Engineer: The target is an FlgD Ig-like domain-containing protein from unclassified Elusimicrobiota.

Target sequence: MNYIASTLALSALLAAPASAAFKLTEVSPRVFSPREGNTAISRAWFRFSNPEGAEVTIRIFDINGRLVRRNLEYSGADMFWNGRDQGGALVKGGVYIYQIESGDKVLTGTVVVAI

Starting nanobody, numbered sequentially along the chain: EVQLVESGGGLVQAGGSLRLSCAASGSIAGALVVGWYRQAPGKQRVVVASIERNGNTFYSNSVKGRFTISRDNAKNTVYLQMNSLKPEDTAVYYCWLLLNIGSNYWGQGTQVTVSS

Analyst: Every structure and effect here is computed, and none has been confirmed by experiment.

Engineer: Is L32N/I101Y likely to make the binder stickier toward the target?

Analyst: No, likely far less sticky. In the starting design, Leu32 in CDR1 rests against the target's Thr108, and Ile101 in CDR3 against its Phe61, Ile97 and Gln99. The mutant cannot be placed reliably. Either the polar asparagine or the bulky tyrosine could spoil those contacts.

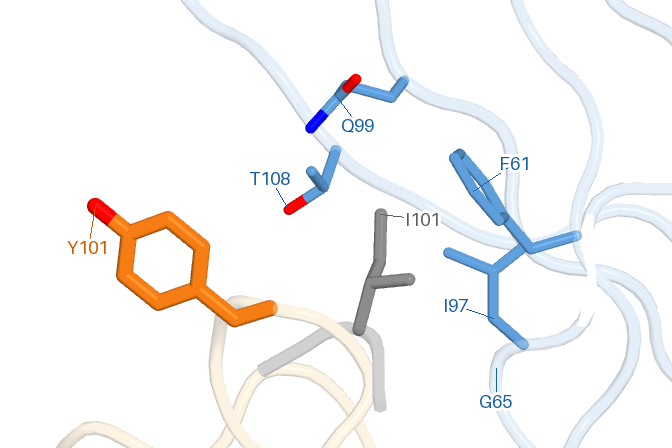
I101Y laid onto the earlier pose near Phe61, Ile97 and Gln99, with the old side chain gray, the new one orange and target residues blue. These views use one predicted model apiece and draw its polar contacts as dashes; only those that persist from model to model count as bonds in the text.

Engineer: Verdict on N104L?

Analyst: Neutral, by prediction, so it is not kept. Asn104 in CDR3 only grazes the target's Ile63 and Asn64, whereas leucine settles against Ile63. The binder's Tyr37 gains contact with target Val95, but its Trp106 leaves Ile63, so the changes may cancel.

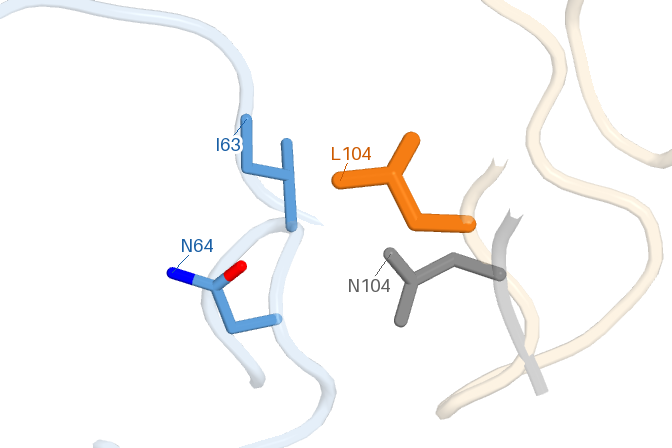
N104L beside target Ile63 and Asn64.

Engineer: Characterise the effect of L32I on binding.

Analyst: Favourable: predicted binding improves, and this becomes the baseline. Isoleucine keeps the contact with target Thr108, and the binder's Arg53 gains a hydrogen bond to that threonine. Branching closer to the backbone may seat CDR1 better against the target strand.

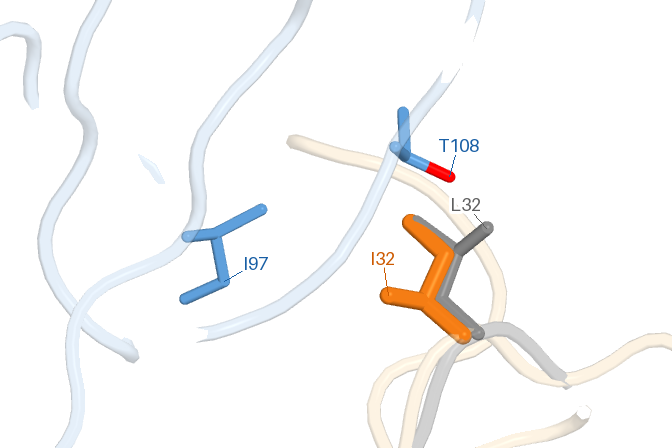
L32I beside target Ile97 and Thr108.

Engineer: Tell me whether I32K affects how the binder binds.

Analyst: It seems to: predicted binding weakens sharply. A long, charged side chain replaces the compact hydrophobic one at target Thr108, and no dependable pose emerges. Partly burying that charge is probably costly.

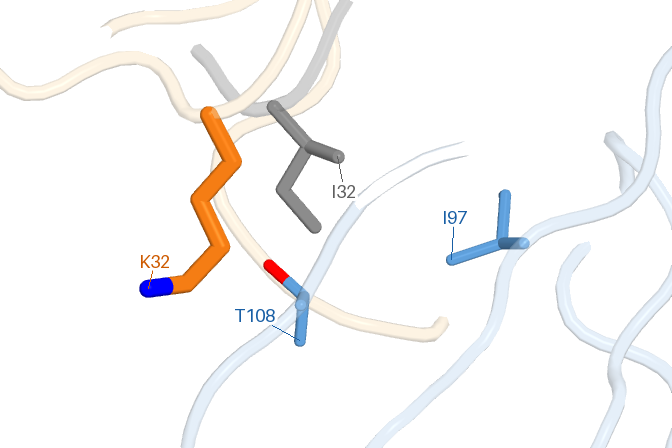
I32K beside target Ile97 and Thr108.

Engineer: Does G102T strengthen binding?

Analyst: No, it is expected to get weaker. Gly102 in CDR3 brushes the target's Gly65. Threonine finds no lasting contact, and the neighbouring Ile101 loses touch with target Ile97. The loop may need glycine's flexibility to position Ile101.

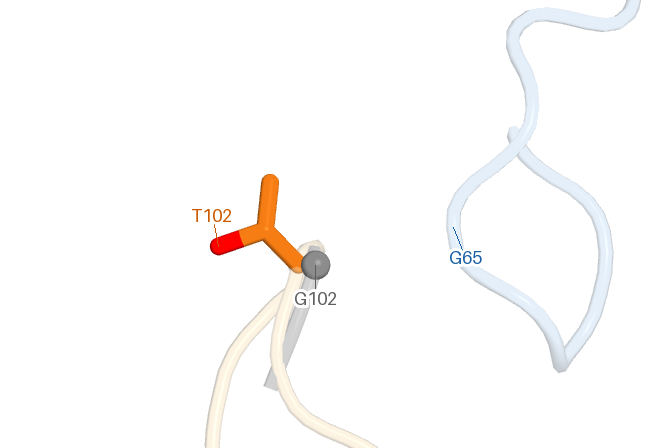
G102T beside target Gly65.

Engineer: Is T57Y/I101N likely to make the binder stickier?

Analyst: No, likely much less sticky. Thr57 in CDR2 hydrogen-bonds through its backbone to target Arg30, while Ile101 covers the patch around target Phe61. The mutant has no trustworthy pose. A polar residue on that largely hydrophobic patch is a plausible cause, but the tyrosine may contribute.

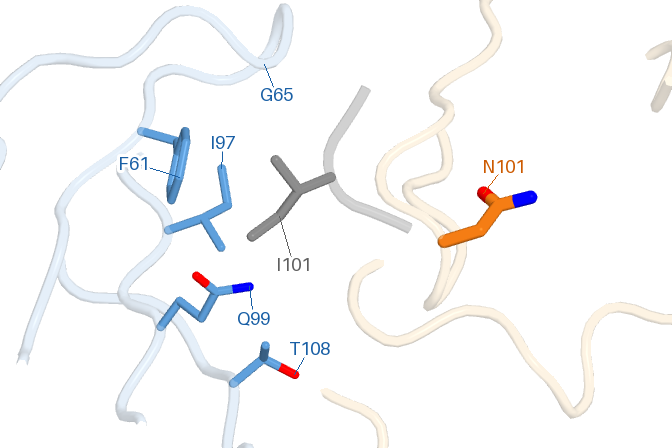
I101N laid onto the earlier pose near target Phe61, Ile97 and Gln99.

Engineer: Verdict on I32L/F58M?

Analyst: Detrimental, as modelled. Phe58 in CDR2 lies against target Val31 and Val112. Methionine spreads further, to Arg30, Thr110 and Val111, and the binder's Trp96 reaches target Val95. Leu32 still meets Thr108, but the hydrogen bonds from binder Arg53 and Thr57 disappear. Undoing the earlier gain at position 32 may explain the decline, though the pair cannot show that.

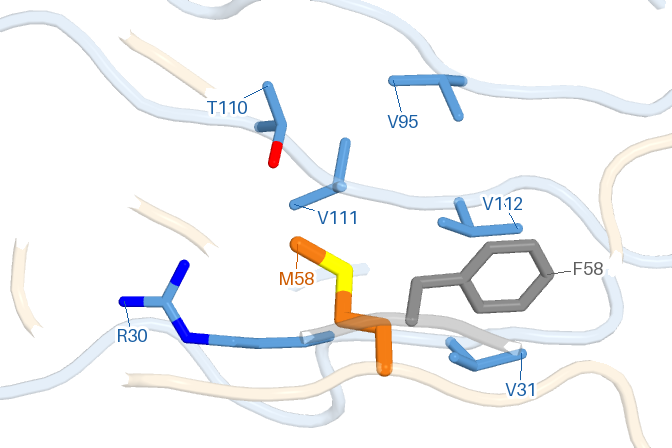
F58M among target Arg30, Val31, Thr110, Val111 and Val112.

Engineer: Characterise the effect of V33A/F58M.

Analyst: Favourable: computed binding improves, and both substitutions join the baseline. Val33 in CDR1 leans on target Thr110, which alanine only skims, and Met58 keeps the contacts with Val31 and Val112. The binder's Ile32 now reaches target Gly109, its Val47 reaches Val112, and its Asn104 hydrogen-bonds to the Ile63 backbone, although Thr57 loses its bond to Arg30. Less bulk may let the surfaces settle together, but neither substitution can be credited alone.

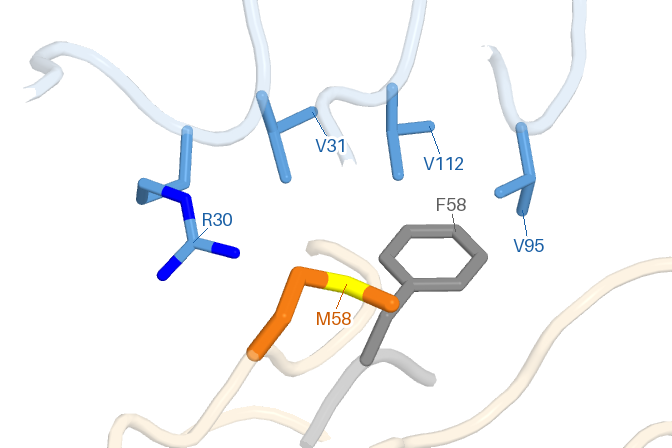
F58M near target Arg30, Val31, Val95 and Val112.

Engineer: Tell me whether T57Y/L98S affects binding.

Analyst: It seems to: modelled binding drops steeply, leaving no credible pose. Thr57 by now hardly meets target Arg30, while Leu98 in CDR3 sits against target Ile97. Serine would give up that hydrophobic contact. However, T57Y appears in an earlier mutant that fares as badly, so it remains a suspect.

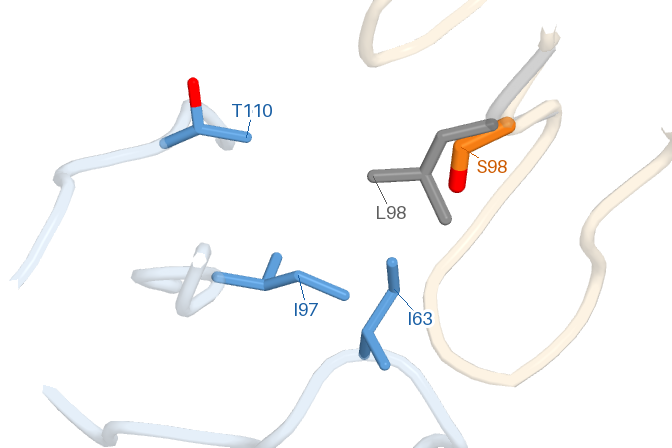
L98S laid onto the earlier pose near target Ile63, Ile97 and Thr110.

Engineer: Does E52W/I101M strengthen binding?

Analyst: No, it is predicted to get far weaker, and the complex becomes uncertain. Glu52 in CDR2 forms a salt bridge with target Arg30 and hydrogen-bonds to the side chain and backbone of Thr110. Tryptophan cannot reproduce that network. Methionine also changes the shape that fits against target Phe61, Gly65, Ile97 and Gln99, and its share is unknown.

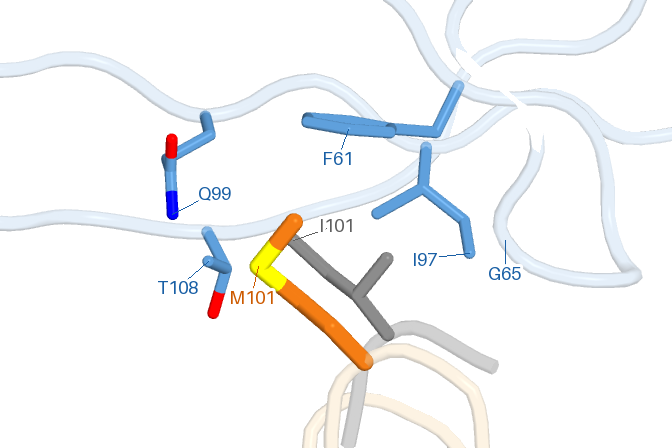
I101M laid onto the earlier pose near target Phe61, Gly65, Ile97 and Gln99.

Engineer: Is I32L alone likely to make the binder stickier?

Analyst: No, likely less sticky. Ile32 nestles against target Thr108 and Gly109, whereas leucine only grazes Ile97 and Thr108. The binder's Arg53 and Asn104 also lose their hydrogen bonds to the target. Since the two side chains are isomers, shape appears to decide it.

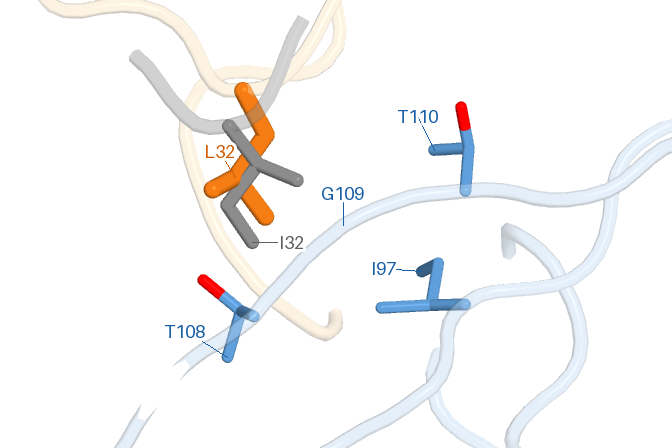
I32L near target Ile97, Thr108, Gly109 and Thr110.

Engineer: Verdict on M58I?

Analyst: Neutral in the prediction, so Met58 stays. Isoleucine keeps target Val112 and trades Val31 for Arg30. The binder's Trp96 and Ile101 lose contact with target Ile63 and Gly65 respectively, at no evident cost. Position 58 seems to tolerate different hydrophobic shapes.

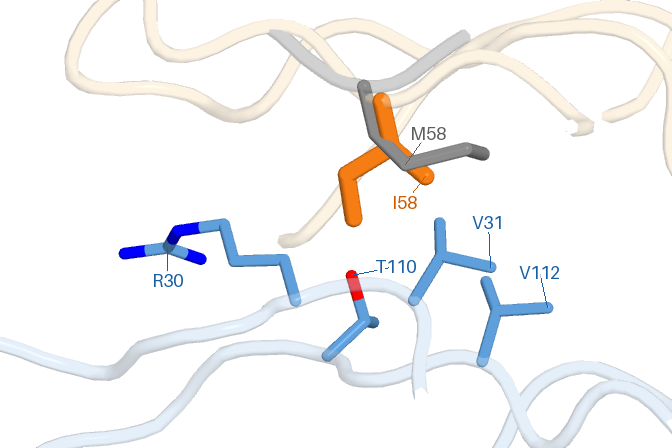
M58I near target Arg30, Val31 and Val112.

Engineer: Characterise the effect of N104W.

Analyst: Strongly unfavourable: predicted binding suffers. Asn104 touches target Ile63 and hydrogen-bonds to its backbone, but with tryptophan no convincing pose is found. Leucine is tolerated here earlier, so the likely problem is the ring's bulk.

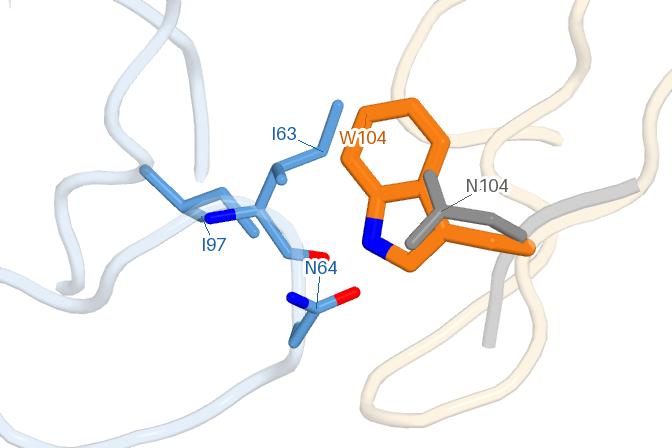
N104W laid onto the earlier pose near target Ile63, Asn64 and Ile97.

Engineer: Tell me whether I32F affects binding.

Analyst: It seems to: expected binding weakens greatly, and the binder's placement becomes unreliable. Phenylalanine is hydrophobic too, but its rigid ring probably overfills the space isoleucine occupies against target Thr108 and Gly109.

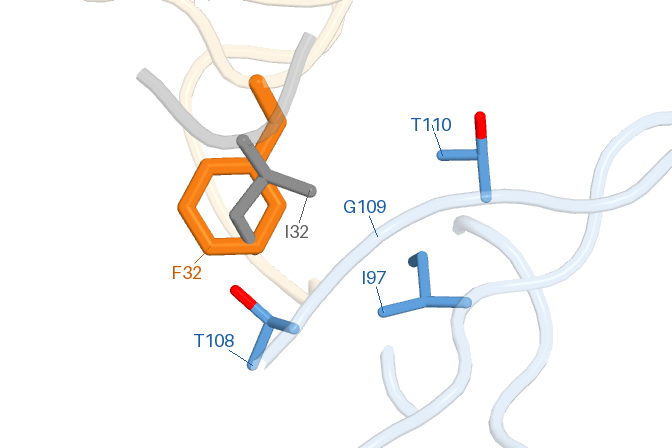
I32F near target Ile97, Thr108, Gly109 and Thr110.

Engineer: Does E52Q strengthen binding?

Analyst: No, modelled binding gets far weaker, with no well-defined complex. Glutamine is about the size of glutamate and can still form hydrogen bonds, but it cannot make the salt bridge to target Arg30. That points to the negative charge, perhaps along with the carboxylate's bonds to Thr110.

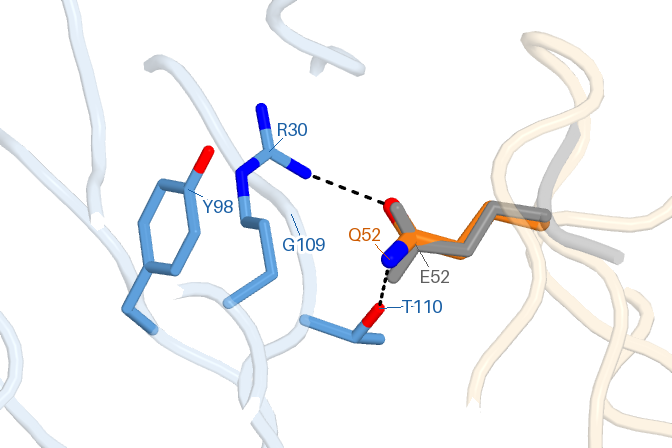
E52Q near target Arg30, Gly109 and Thr110.

Engineer: Is A33Q likely to make the binder stickier?

Analyst: No, likely far less sticky. Ala33 lies just within reach of target Thr110, and the glutamine mutant cannot be positioned with any certainty. Valine and alanine both fit here, so a longer, polar side chain probably crowds the interface.

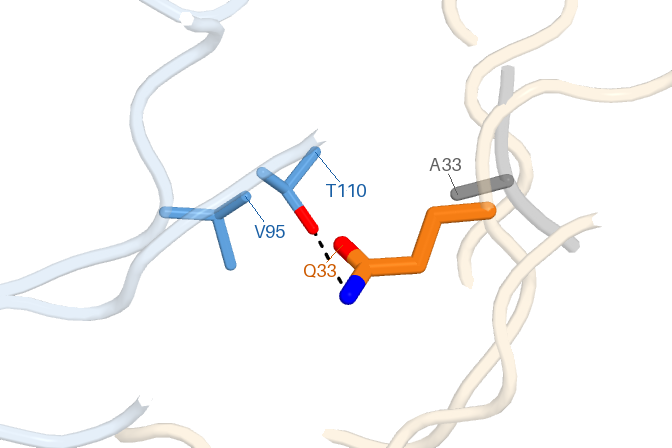
A33Q near target Val95 and Thr110.

Engineer: Verdict on N104L in the present baseline?

Analyst: Beneficial, by prediction, and it is carried forward. Leucine gives up the hydrogen bond to the target's Ile63 backbone but offers that residue a hydrophobic partner. Framework Tyr37 now contacts target Val95 and hydrogen-bonds to its backbone, while binder Val47 leaves Val112. The same substitution is neutral in the starting design, where that Tyr37 bond does not appear, so its value seems to depend on the intervening changes.

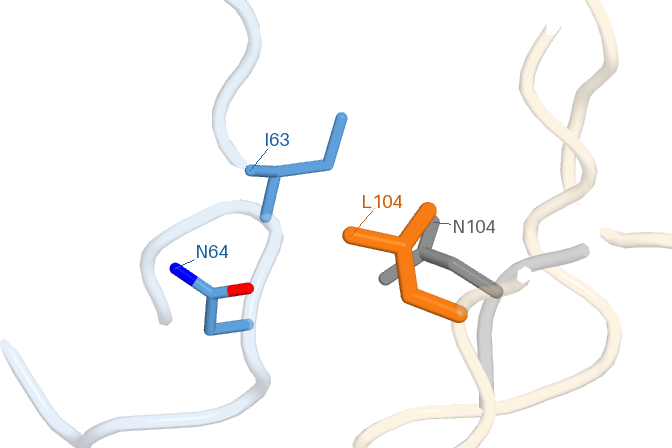
N104L beside target Ile63 and Asn64.

Engineer: Characterise the effect of E52I.

Analyst: Strongly unfavourable: computed binding suffers, and no reliable pose remains. Isoleucine offers neither a charge for target Arg30 nor hydrogen bonds for Thr110. Together with the glutamine result, this suggests the site needs a carboxylate.

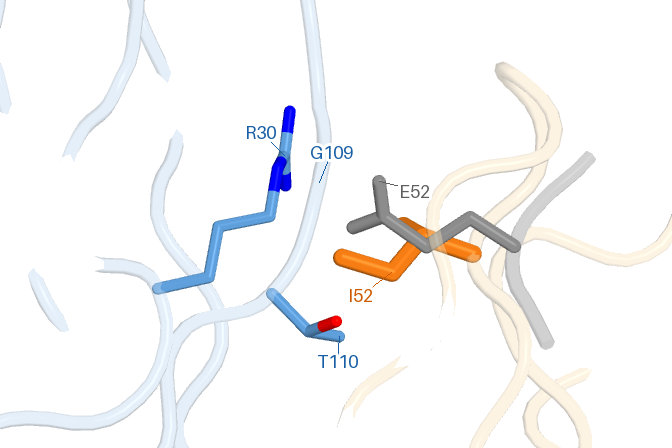
E52I laid onto the earlier pose near target Arg30, Gly109 and Thr110.

Engineer: Tell me whether I101S/L104I affects binding.

Analyst: It seems to: predicted binding weakens severely, and the pose is unresolved. Serine would leave much of the target patch at Phe61, Gly65, Ile97 and Gln99 uncovered, while isoleucine changes the branching that meets Ile63. The serine looks more disruptive, but the two are not separated.

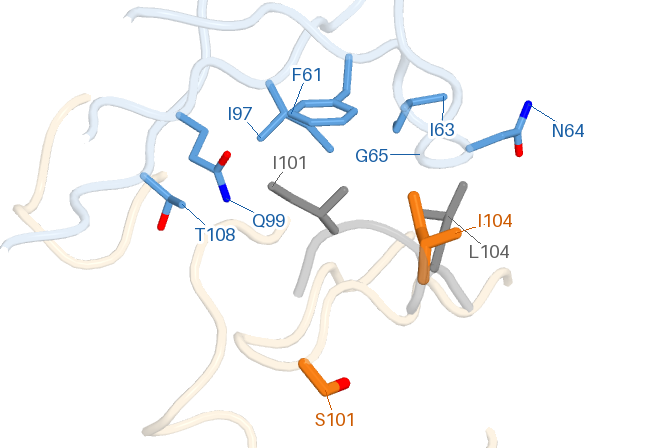
I101S/L104I laid onto the earlier pose near target Phe61, Ile63, Ile97 and Gln99.

Engineer: Which design comes out best overall?

Analyst: The one carrying L32I/V33A/F58M/N104L. It is predicted to bind far better than the start, with a confidently modelled interface.

Final sequence: EVQLVESGGGLVQAGGSLRLSCAASGSIAGAIAVGWYRQAPGKQRVVVASIERNGNTMYSNSVKGRFTISRDNAKNTVYLQMNSLKPEDTAVYYCWLLLNIGSLYWGQGTQVTVSS

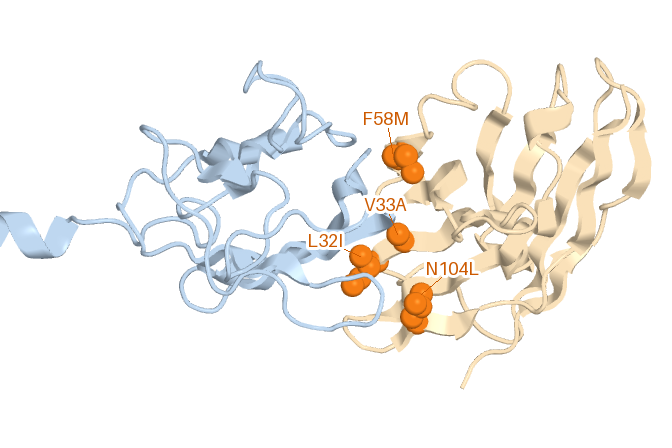
The final complex, with the target pale blue, the binder pale orange and side chains that differ from the start as orange spheres.

Engineer: What does this target want from a binder?

Analyst: The predictions favour a charged anchor amid closely fitted hydrophobic contacts. The anchor is the binder's Glu52, paired with target Arg30 and Thr110. Against target Thr108 and Gly109 they favour isoleucine at position 32, with a small residue at 33 beside it. Position 58 takes methionine or isoleucine against target Val112.

In CDR3, they favour Leu104 against target Ile63 once the other substitutions are present, and keeping Gly102. Leu98 and Ile101 cover the target's Ile97 region and look worth preserving, although both are changed only in paired mutants. The binder's Tyr37, Val47 and Trp96 gather around target Val95, but substitutions there are untested.

The predictions argue against removing the charge at 52, placing a charge or an aromatic ring at 32, putting a long polar side chain at 33, or fitting a ring as large as tryptophan's at 104.